Side-chain replacements in a nanobody against peptidyl-tRNA hydrolase

The target is a eukaryotic peptidyl-tRNA hydrolase: MSASLGLVQYVVVRSDLIAKHGWNVGSLVAQACHACTAAMHRYKDSDDTISYLNDTDHMHKVILGIDGEDKIRDLASLLQSKNVDHYAWLEQPENIITAIATRPYVKEEIKKNFAGLKLLK

The starting nanobody, numbered sequentially along its chain, is: QVQLVETGGGLVQAGGSLRLSCATSGFTVSDYWMGWYRQAPGKERELVASIFIEGDTDYADSVKGRFTISRDNAKNTISLEMNSLKPDDTAVYYCNIVRFGLDEGDNWGQGTQVTVSS

Folding the sequences together gives this model.
Amino acid sequence: MSASLGLVQYVVVRSDLIAKHGWNVGSLVAQACHACTAAMHRYKDSDDTISYLNDTDHMHKVILGIDGEDKIRDLASLLQSKNVDHYAWLEQPENIITAIATRPYVKEEIKKNFAGLKLLK
Amino acid sequence: QVQLVETGGGLVQAGGSLRLSCATSGFTVSDYWMGWYRQAPGKERELVASIFIEGDTDYADSVKGRFTISRDNAKNTISLEMNSLKPDDTAVYYCNIVRFGLDEGDNWGQGTQVTVSS
Repeated sequence: MSASLGLVQYVVVRSDLIAKHGWNVGSLVAQACHACTAAMHRYKDSDDTISYLNDTDHMHKVILGIDGEDKIRDLASLLQSKNVDHYAWLEQPENIITAIATRPYVKEEIKKNFAGLKLLK
Repeated sequence: QVQLVETGGGLVQAGGSLRLSCATSGFTVSDYWMGWYRQAPGKERELVASIFIEGDTDYADSVKGRFTISRDNAKNTISLEMNSLKPDDTAVYYCNIVRFGLDEGDNWGQGTQVTVSS
């Protein structure tokens, strides 16, 4: 029922890690999973998070790509300035931000923050 | 190289209809939040209709119920069906990726003129 309520989780991953840094698909997918898990834990008491998890058969995510660490850091700063709840995953040992996930939101509340980004392919 | 080519504009009487088309190359329209903007002389360019990555649409209040944005993934195009046109709709119309905040520079096409006479 989360999809019918318009609840979505936005996930932004550094697509340049594959293209420019030799990462494999599995390593990139792990980054998205880390960010999502951390966001859901950090915001576990949010009403939208609870509603999203009450309907785990219908969870909806939007997965976007972004090129470069400075761009993903700029996105994190934008989300912080807009009070959009998120988790920016810092991967070790490289000490780099690799992915951002929001908590679940009604899509209309947050979608404008992700304008200009493209689907991860 | 990203290219955007708008067509379908023209002169039409108030109450009339037009259908604009946006041919794109250099990117896939279904990967992005896409929109139609318009710019009247002396005014800022404004977003009037958009189609989100997942296909849901959004409209400015001034055009809601009269304009319909659509996307053809096979042709890599977006379109704007404009009905019940008013003189206030007179503008150059442009398509582009919808951008707020973290915008990098983008390419704009030449646009297509829509002129609505009374």

All structures and binding outcomes here come from computational prediction, and none is measured.

The first variant combines Phe52→Asp in the nanobody's CDR2 with Phe100→Tyr and Asp103→Gly in CDR3, and its predicted affinity is much higher. Phe52 rests against target Tyr10, Lys107 and Lys111, whereas Asp52 forms salt bridges with both lysines. Tyr100 keeps the packing against target Lys112 and Ala115, and position 103 has no stable contact either way. Charge pairing is the likeliest explanation, though this variant cannot separate the three replacements. All three carry forward in the incumbent, the best design so far.

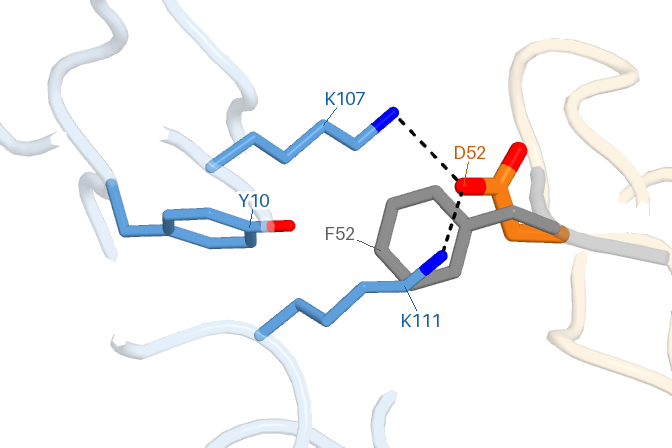
Phe52→Asp beside target Tyr10, Lys107 and Lys111, with the old side chain gray, the new one orange and target residues blue. Only one of the repeated predictions is pictured each time, with dashes for its possible hydrogen bonds; the description keeps to bonds found in a majority of the models.

Trp33→Gln, in CDR1, is predicted to weaken binding greatly. The tryptophan lies against target Lys111, Lys112 and Ala115, and with glutamine the nanobody cannot be placed reliably. A broad ring probably suits the hydrocarbon stems of those lysines better than a small polar amide does.

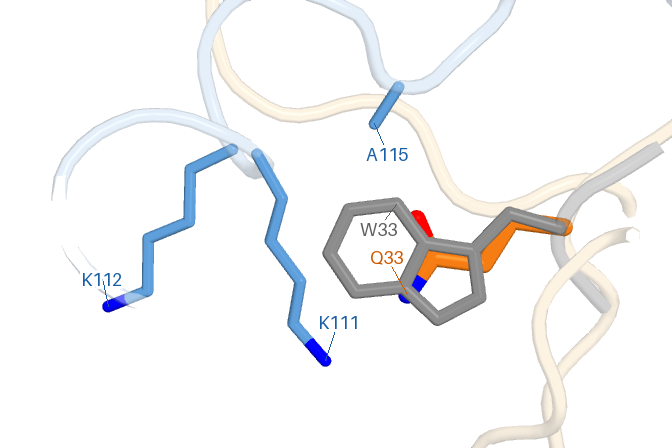
Trp33→Gln with target Lys111, Lys112 and Ala115.

Asp56→Tyr, in CDR2, scores below the incumbent. A salt bridge to target Lys107 gives way to a glancing contact, and binder Asp31 and Asp52 lose some packing. This site seems to prefer a negative charge to aromatic bulk.

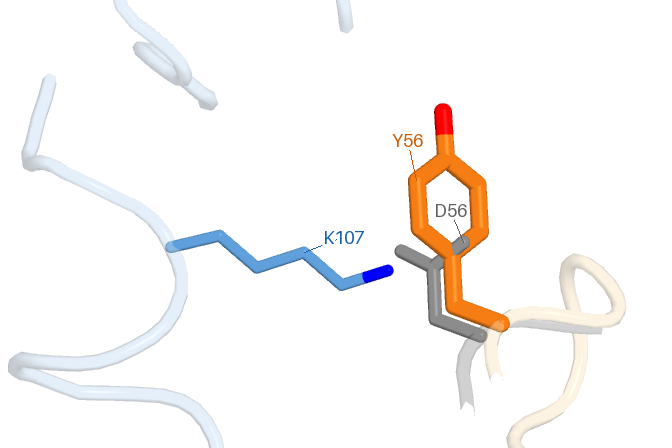
Asp56→Tyr next to target Lys107.

With Tyr32→His in CDR1, predicted affinity is lower. Tyrosine covers target Leu117 and Lys118, but histidine reaches only Lys118, and binder Asp31 stops packing against that lysine. The smaller, more polar ring apparently covers this target loop less well.

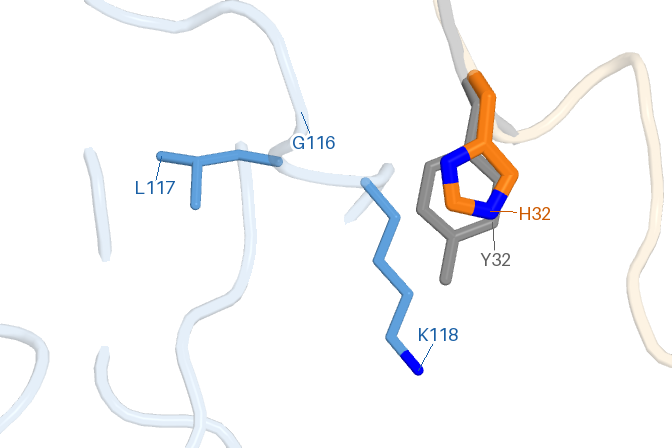
Tyr32→His alongside target Gly116, Leu117 and Lys118.

Val98→Trp, in CDR3, is predicted to be very damaging. Val98 makes a backbone-to-backbone hydrogen bond with target Gly116, and the variant has no dependable bound arrangement. Tryptophan has the same backbone groups, so its bulk may be what prevents the close approach.

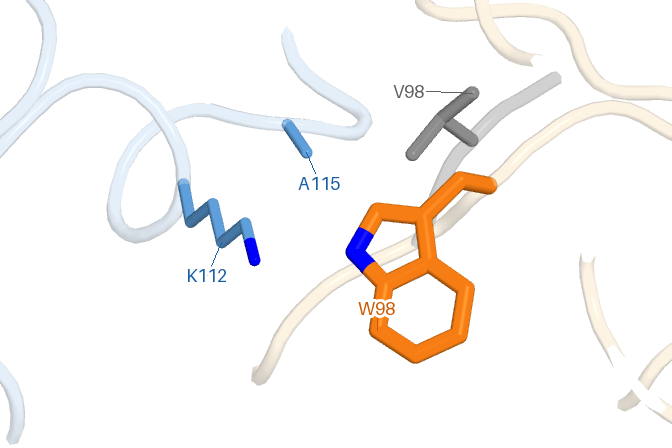
Val98→Trp near target Lys112 and Ala115.

A variant carrying Tyr32→Met, Glu54→Ile and Asp56→Asn scores far below the incumbent. It removes the ring at 32 and two CDR2 carboxylates that pair with target Lys107, one of which, Glu54, also hydrogen-bonds to target His60. The resulting complex is uncertain, and any of these losses could be responsible.

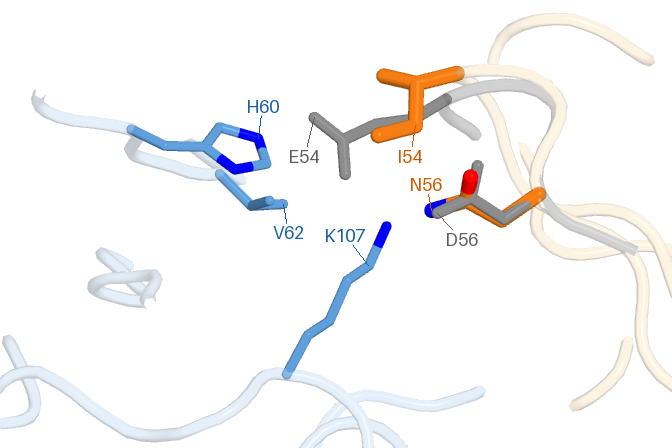
Glu54→Ile and Asp56→Asn, overlaid on the incumbent's pose, with target His60, Val62 and Lys107.

Together, Ser30→Gly, Tyr32→Leu and Tyr100→His give much lower predicted affinity. In CDR1, Gly30 loses the serine's light touch on target Leu119 and Lys121, and Leu32 meets target Gly116 and Lys118 but misses Leu117. His100 keeps target Lys112 and loses Ala115. Poorer coverage at several sites may add up.

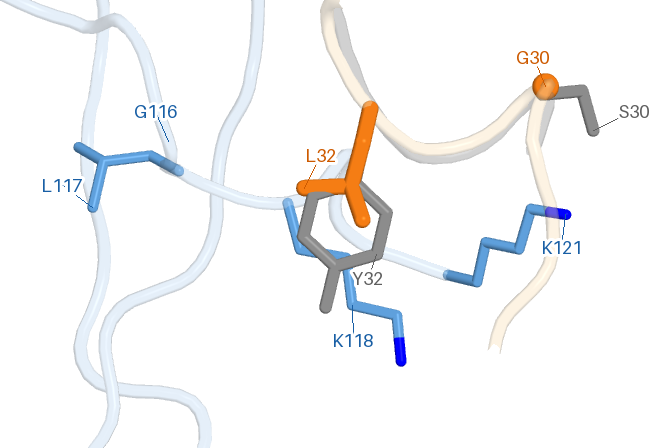
Tyr32→Leu and Ser30→Gly with target Gly116, Leu117, Lys118 and Lys121.

The Tyr32→Lys variant is predicted to bind much more weakly. No trustworthy placement emerges, but exchanging a ring that lies on target Leu117 and Lys118 for a positive charge plausibly both costs packing and repels the lysine.

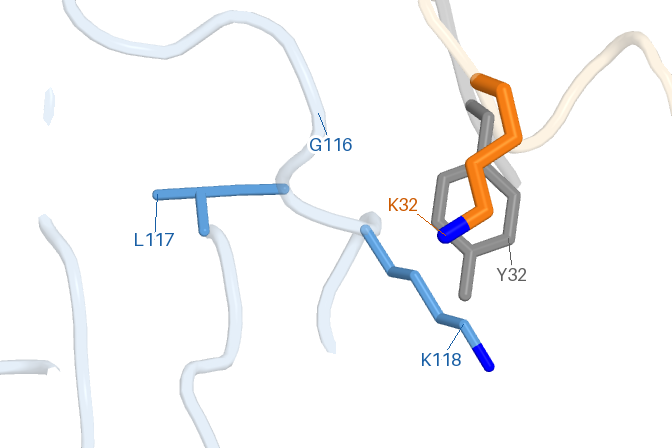
Tyr32→Lys beside target Gly116, Leu117 and Lys118.

Combining Tyr32→Asp, Ile53→Val and Leu102→Gln, one in each CDR, is predicted to weaken binding. Asp32 gains a salt bridge to target Lys118 but gives up Leu117. Val53 still touches target Leu119, while Gln102 loses the leucine's contacts with target Leu75 and Leu78. Elsewhere, binder Glu54 gains packing and Asp31 loses some. The new charge pair does not appear to cover the combined cost.

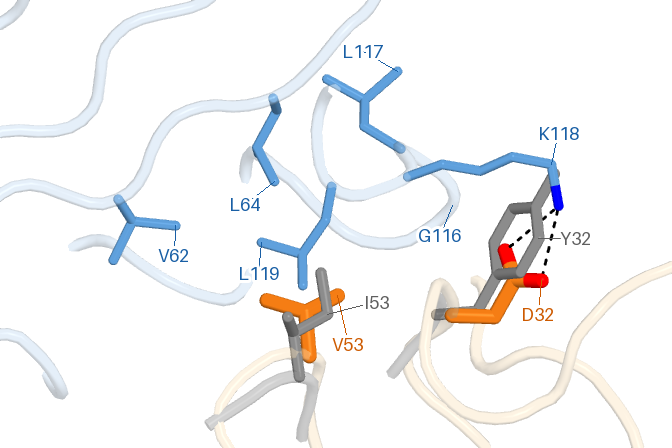
Ile53→Val and Tyr32→Asp with target Val62, Leu64 and Gly116 through Leu119.

Tyr32→Asn, Trp33→Gln and Ile53→Met together score far below the incumbent. Both CDR1 rings become amides, the side chain against target Leu119 changes shape, and the binding mode is unresolved. Trp33→Gln alone is already very costly, so little can be concluded about the other two.

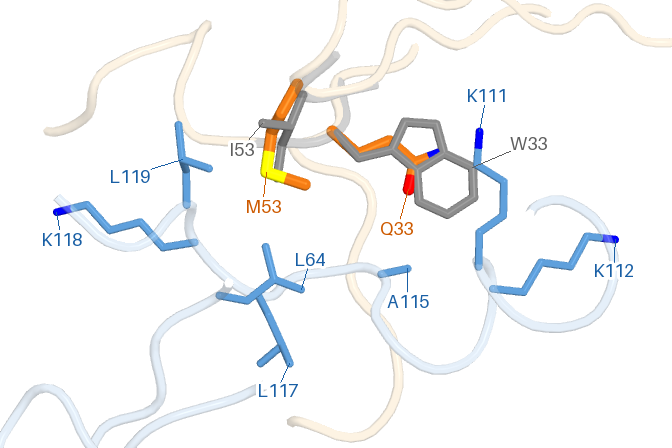
Trp33→Gln and Ile53→Met, overlaid on the incumbent's pose, with target residues including Lys111, Lys112, Ala115 and Leu119.

Predicted affinity is much lower with Tyr32→Ile, Trp33→Leu and Asp58→Tyr. Binder Asp58, in CDR2, has no persistent contact to lose, whereas the two rings cover target residues between Lys111 and Lys118. Hydrophobicity alone may not substitute for them, although the complex is too uncertain to rule out harm from Tyr58.

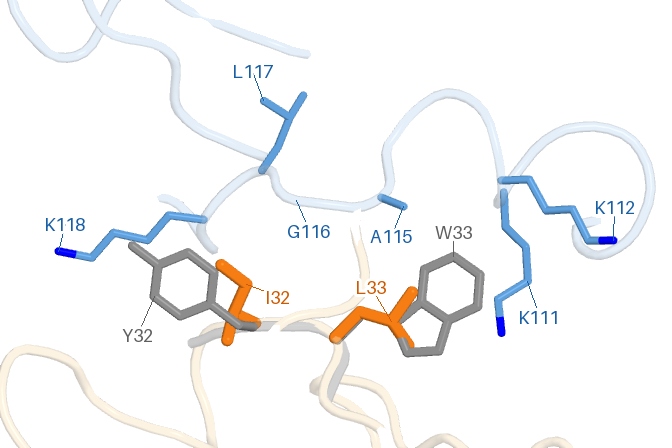
Tyr32→Ile and Trp33→Leu, overlaid on the incumbent's pose, with target Lys111, Lys112 and Ala115 through Lys118.

Asp52→Phe restores the starting residue and is predicted to be very damaging. The carboxylate that bridges target Lys107 and Lys111 is gone, and the nanobody no longer settles convincingly. Because Tyr100 and Gly103 remain, this variant isolates Asp52 as important to the incumbent and supports the charge-pairing explanation.

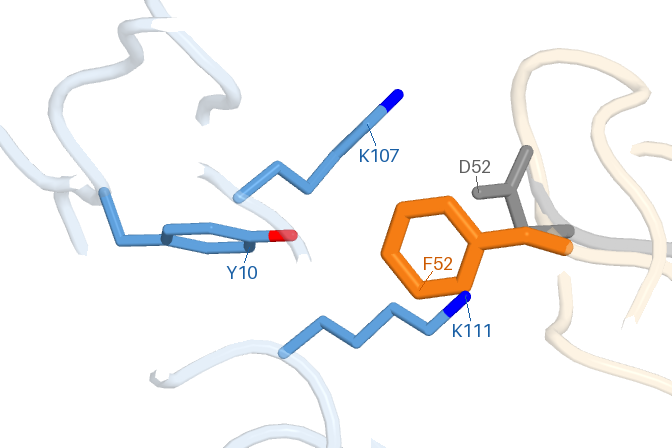
Asp52→Phe with target Tyr10, Lys107 and Lys111.

Tyr32→Asp on its own scores far below the incumbent. The ring over target Leu117 and Lys118 is lost, and no reliable complex results. The same replacement costs less alongside Ile53→Val and Leu102→Gln, which suggests that one or both of those partly compensate.

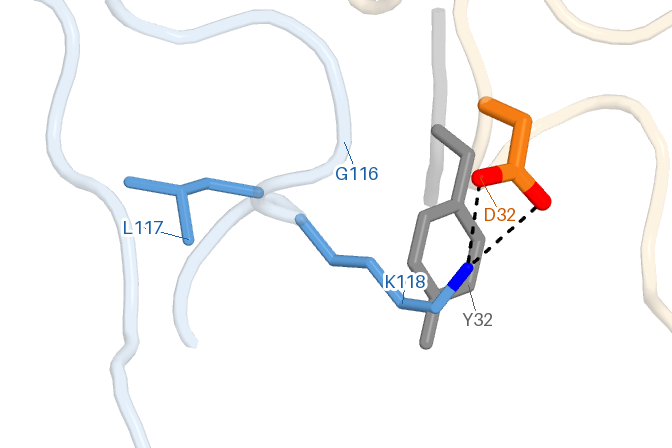
Tyr32→Asp near target Gly116, Leu117 and Lys118.

Leu102→Glu, in CDR3, is predicted to strengthen binding, and this variant becomes the incumbent. Leucine sits against target Leu75 and Leu78, while glutamate has no lasting contact, so the contacts do not explain the gain. A general attraction to the lysine-rich surface is one possibility.

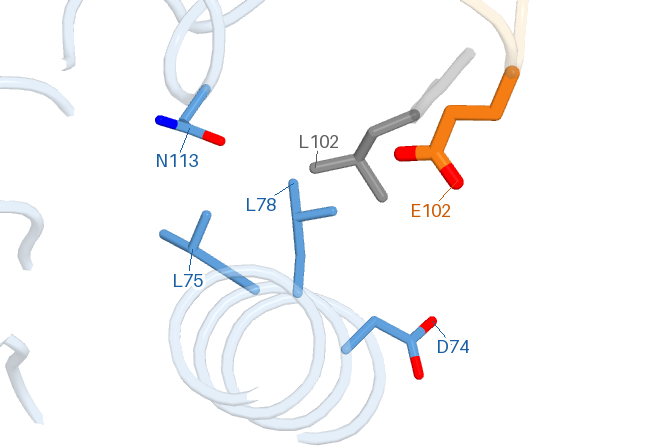
Leu102→Glu with target Asp74, Leu75, Leu78 and Asn113.

Against this new incumbent, Trp33→Met is predicted to bind more weakly. Methionine holds on to target Lys111 but loses Lys112 and Ala115, while binder Asp58 gains a salt bridge to Lys111. A flexible hydrophobic chain seems to do only part of the ring's job.

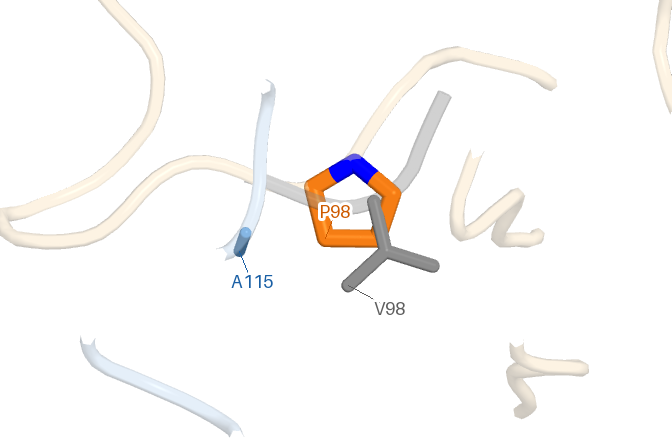
Val98→Pro beside target Ala115.Val98→Pro, tried just before Trp33→Met and against the same incumbent, has much lower predicted affinity. Valine's backbone hydrogen-bonds to target Gly116, and with proline the bound position is uncertain. Proline lacks an amide hydrogen and constrains the backbone, either of which could disrupt that bond. Neither Val98→Pro nor Trp33→Met carries forward.



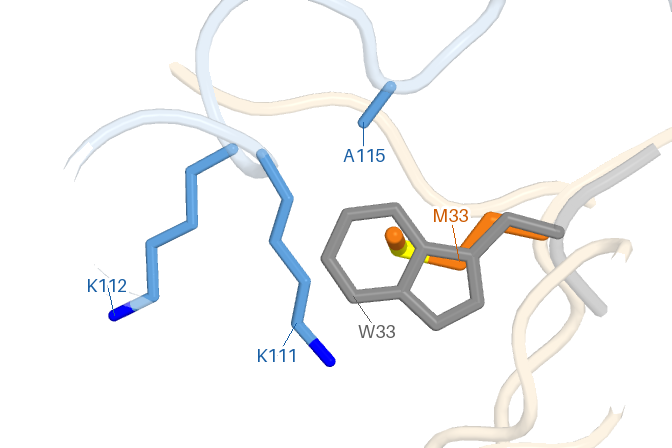
Trp33→Met with target Lys111, Lys112 and Ala115.

Ser30→Gly, Tyr32→Lys and Ile53→Leu are jointly predicted to weaken binding greatly. In the incumbent, Ser30 grazes target Leu119, Ile53 presses against it, and Tyr32 spans target Gly116 to Lys118. The variant cannot be positioned with confidence. Lys32 could be enough to explain this, given its earlier result alone.

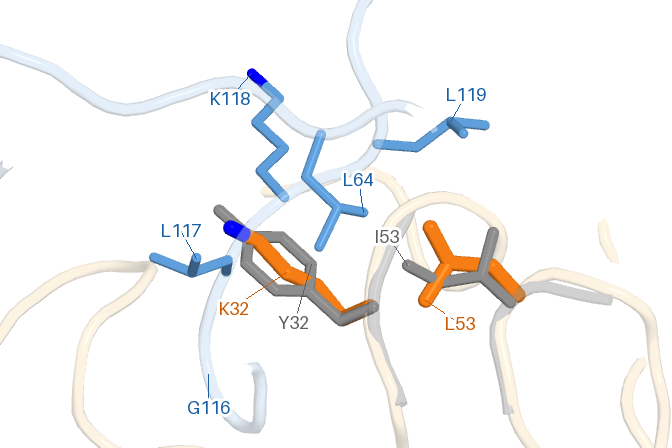
Tyr32→Lys and Ile53→Leu, overlaid on the incumbent's pose, with target Leu64 and Gly116 through Leu119.

The CDR1 combination Ser30→Asn, Asp31→Gly and Tyr32→Asp scores far below the incumbent. Binder Asp31 normally forms a salt bridge with target Lys121 and a backbone hydrogen bond with Leu119. Removing its side chain along with the neighboring ring probably loosens the loop's hold, though the variant yields no dependable structure to confirm it.

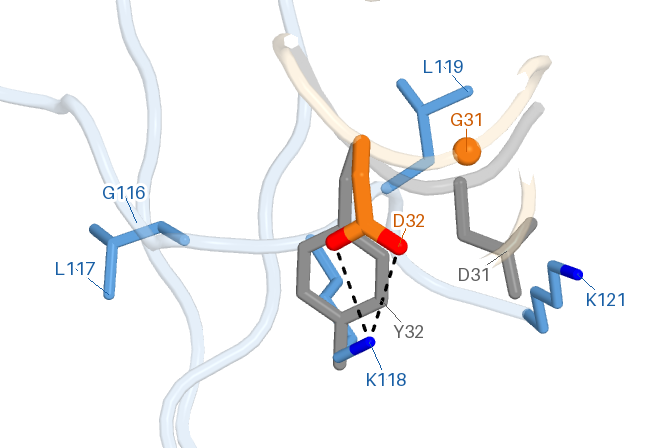
Asp31→Gly and Tyr32→Asp with target Gly116 through Leu119 and Lys121.

The best design carries Phe52→Asp, Phe100→Tyr, Leu102→Glu and Asp103→Gly. Its interface is modelled with confidence, and it is predicted to bind much more tightly than the starting nanobody.

Its sequence is: QVQLVETGGGLVQAGGSLRLSCATSGFTVSDYWMGWYRQAPGKERELVASIDIEGDTDYADSVKGRFTISRDNAKNTISLEMNSLKPDDTAVYYCNIVRYGEGEGDNWGQGTQVTVSS

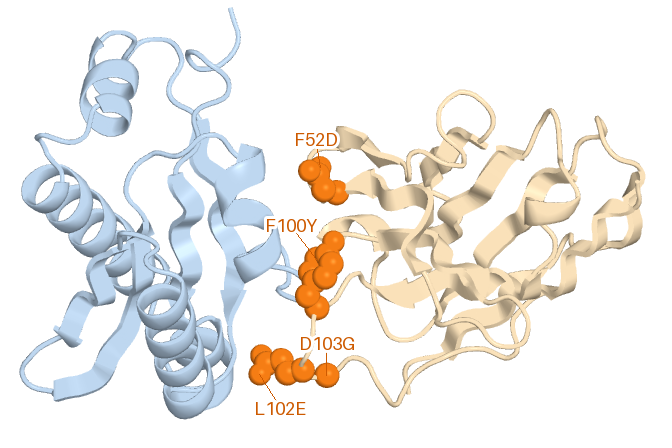
The whole final complex, with the target pale blue, the nanobody pale orange and side chains that differ from the start as orange spheres.

The predictions favor a binder that meets this target's lysines with acids at their charged tips and aromatic rings along their stems. Binder Asp52, pairing with target Lys107 and Lys111, is the clearest case, supported by Glu54 and Asp56 at target Lys107 and by Asp31 at target Lys121. Binder Tyr32 and Trp33 are the rings to keep, since every variant replacing either scores lower. Tyr100 and Ile53 add packing, though neither is tested alone, and glutamate is preferred to leucine at 102 without an evident partner.

The predictions also favor preserving the backbone hydrogen bonds from binder Asp31 to target Leu119 and from binder Val98 to target Gly116. They argue against tryptophan or proline at 98, aromatics in place of the acids at 52 and 56, and smaller or charged side chains in place of the rings at 32 and 33.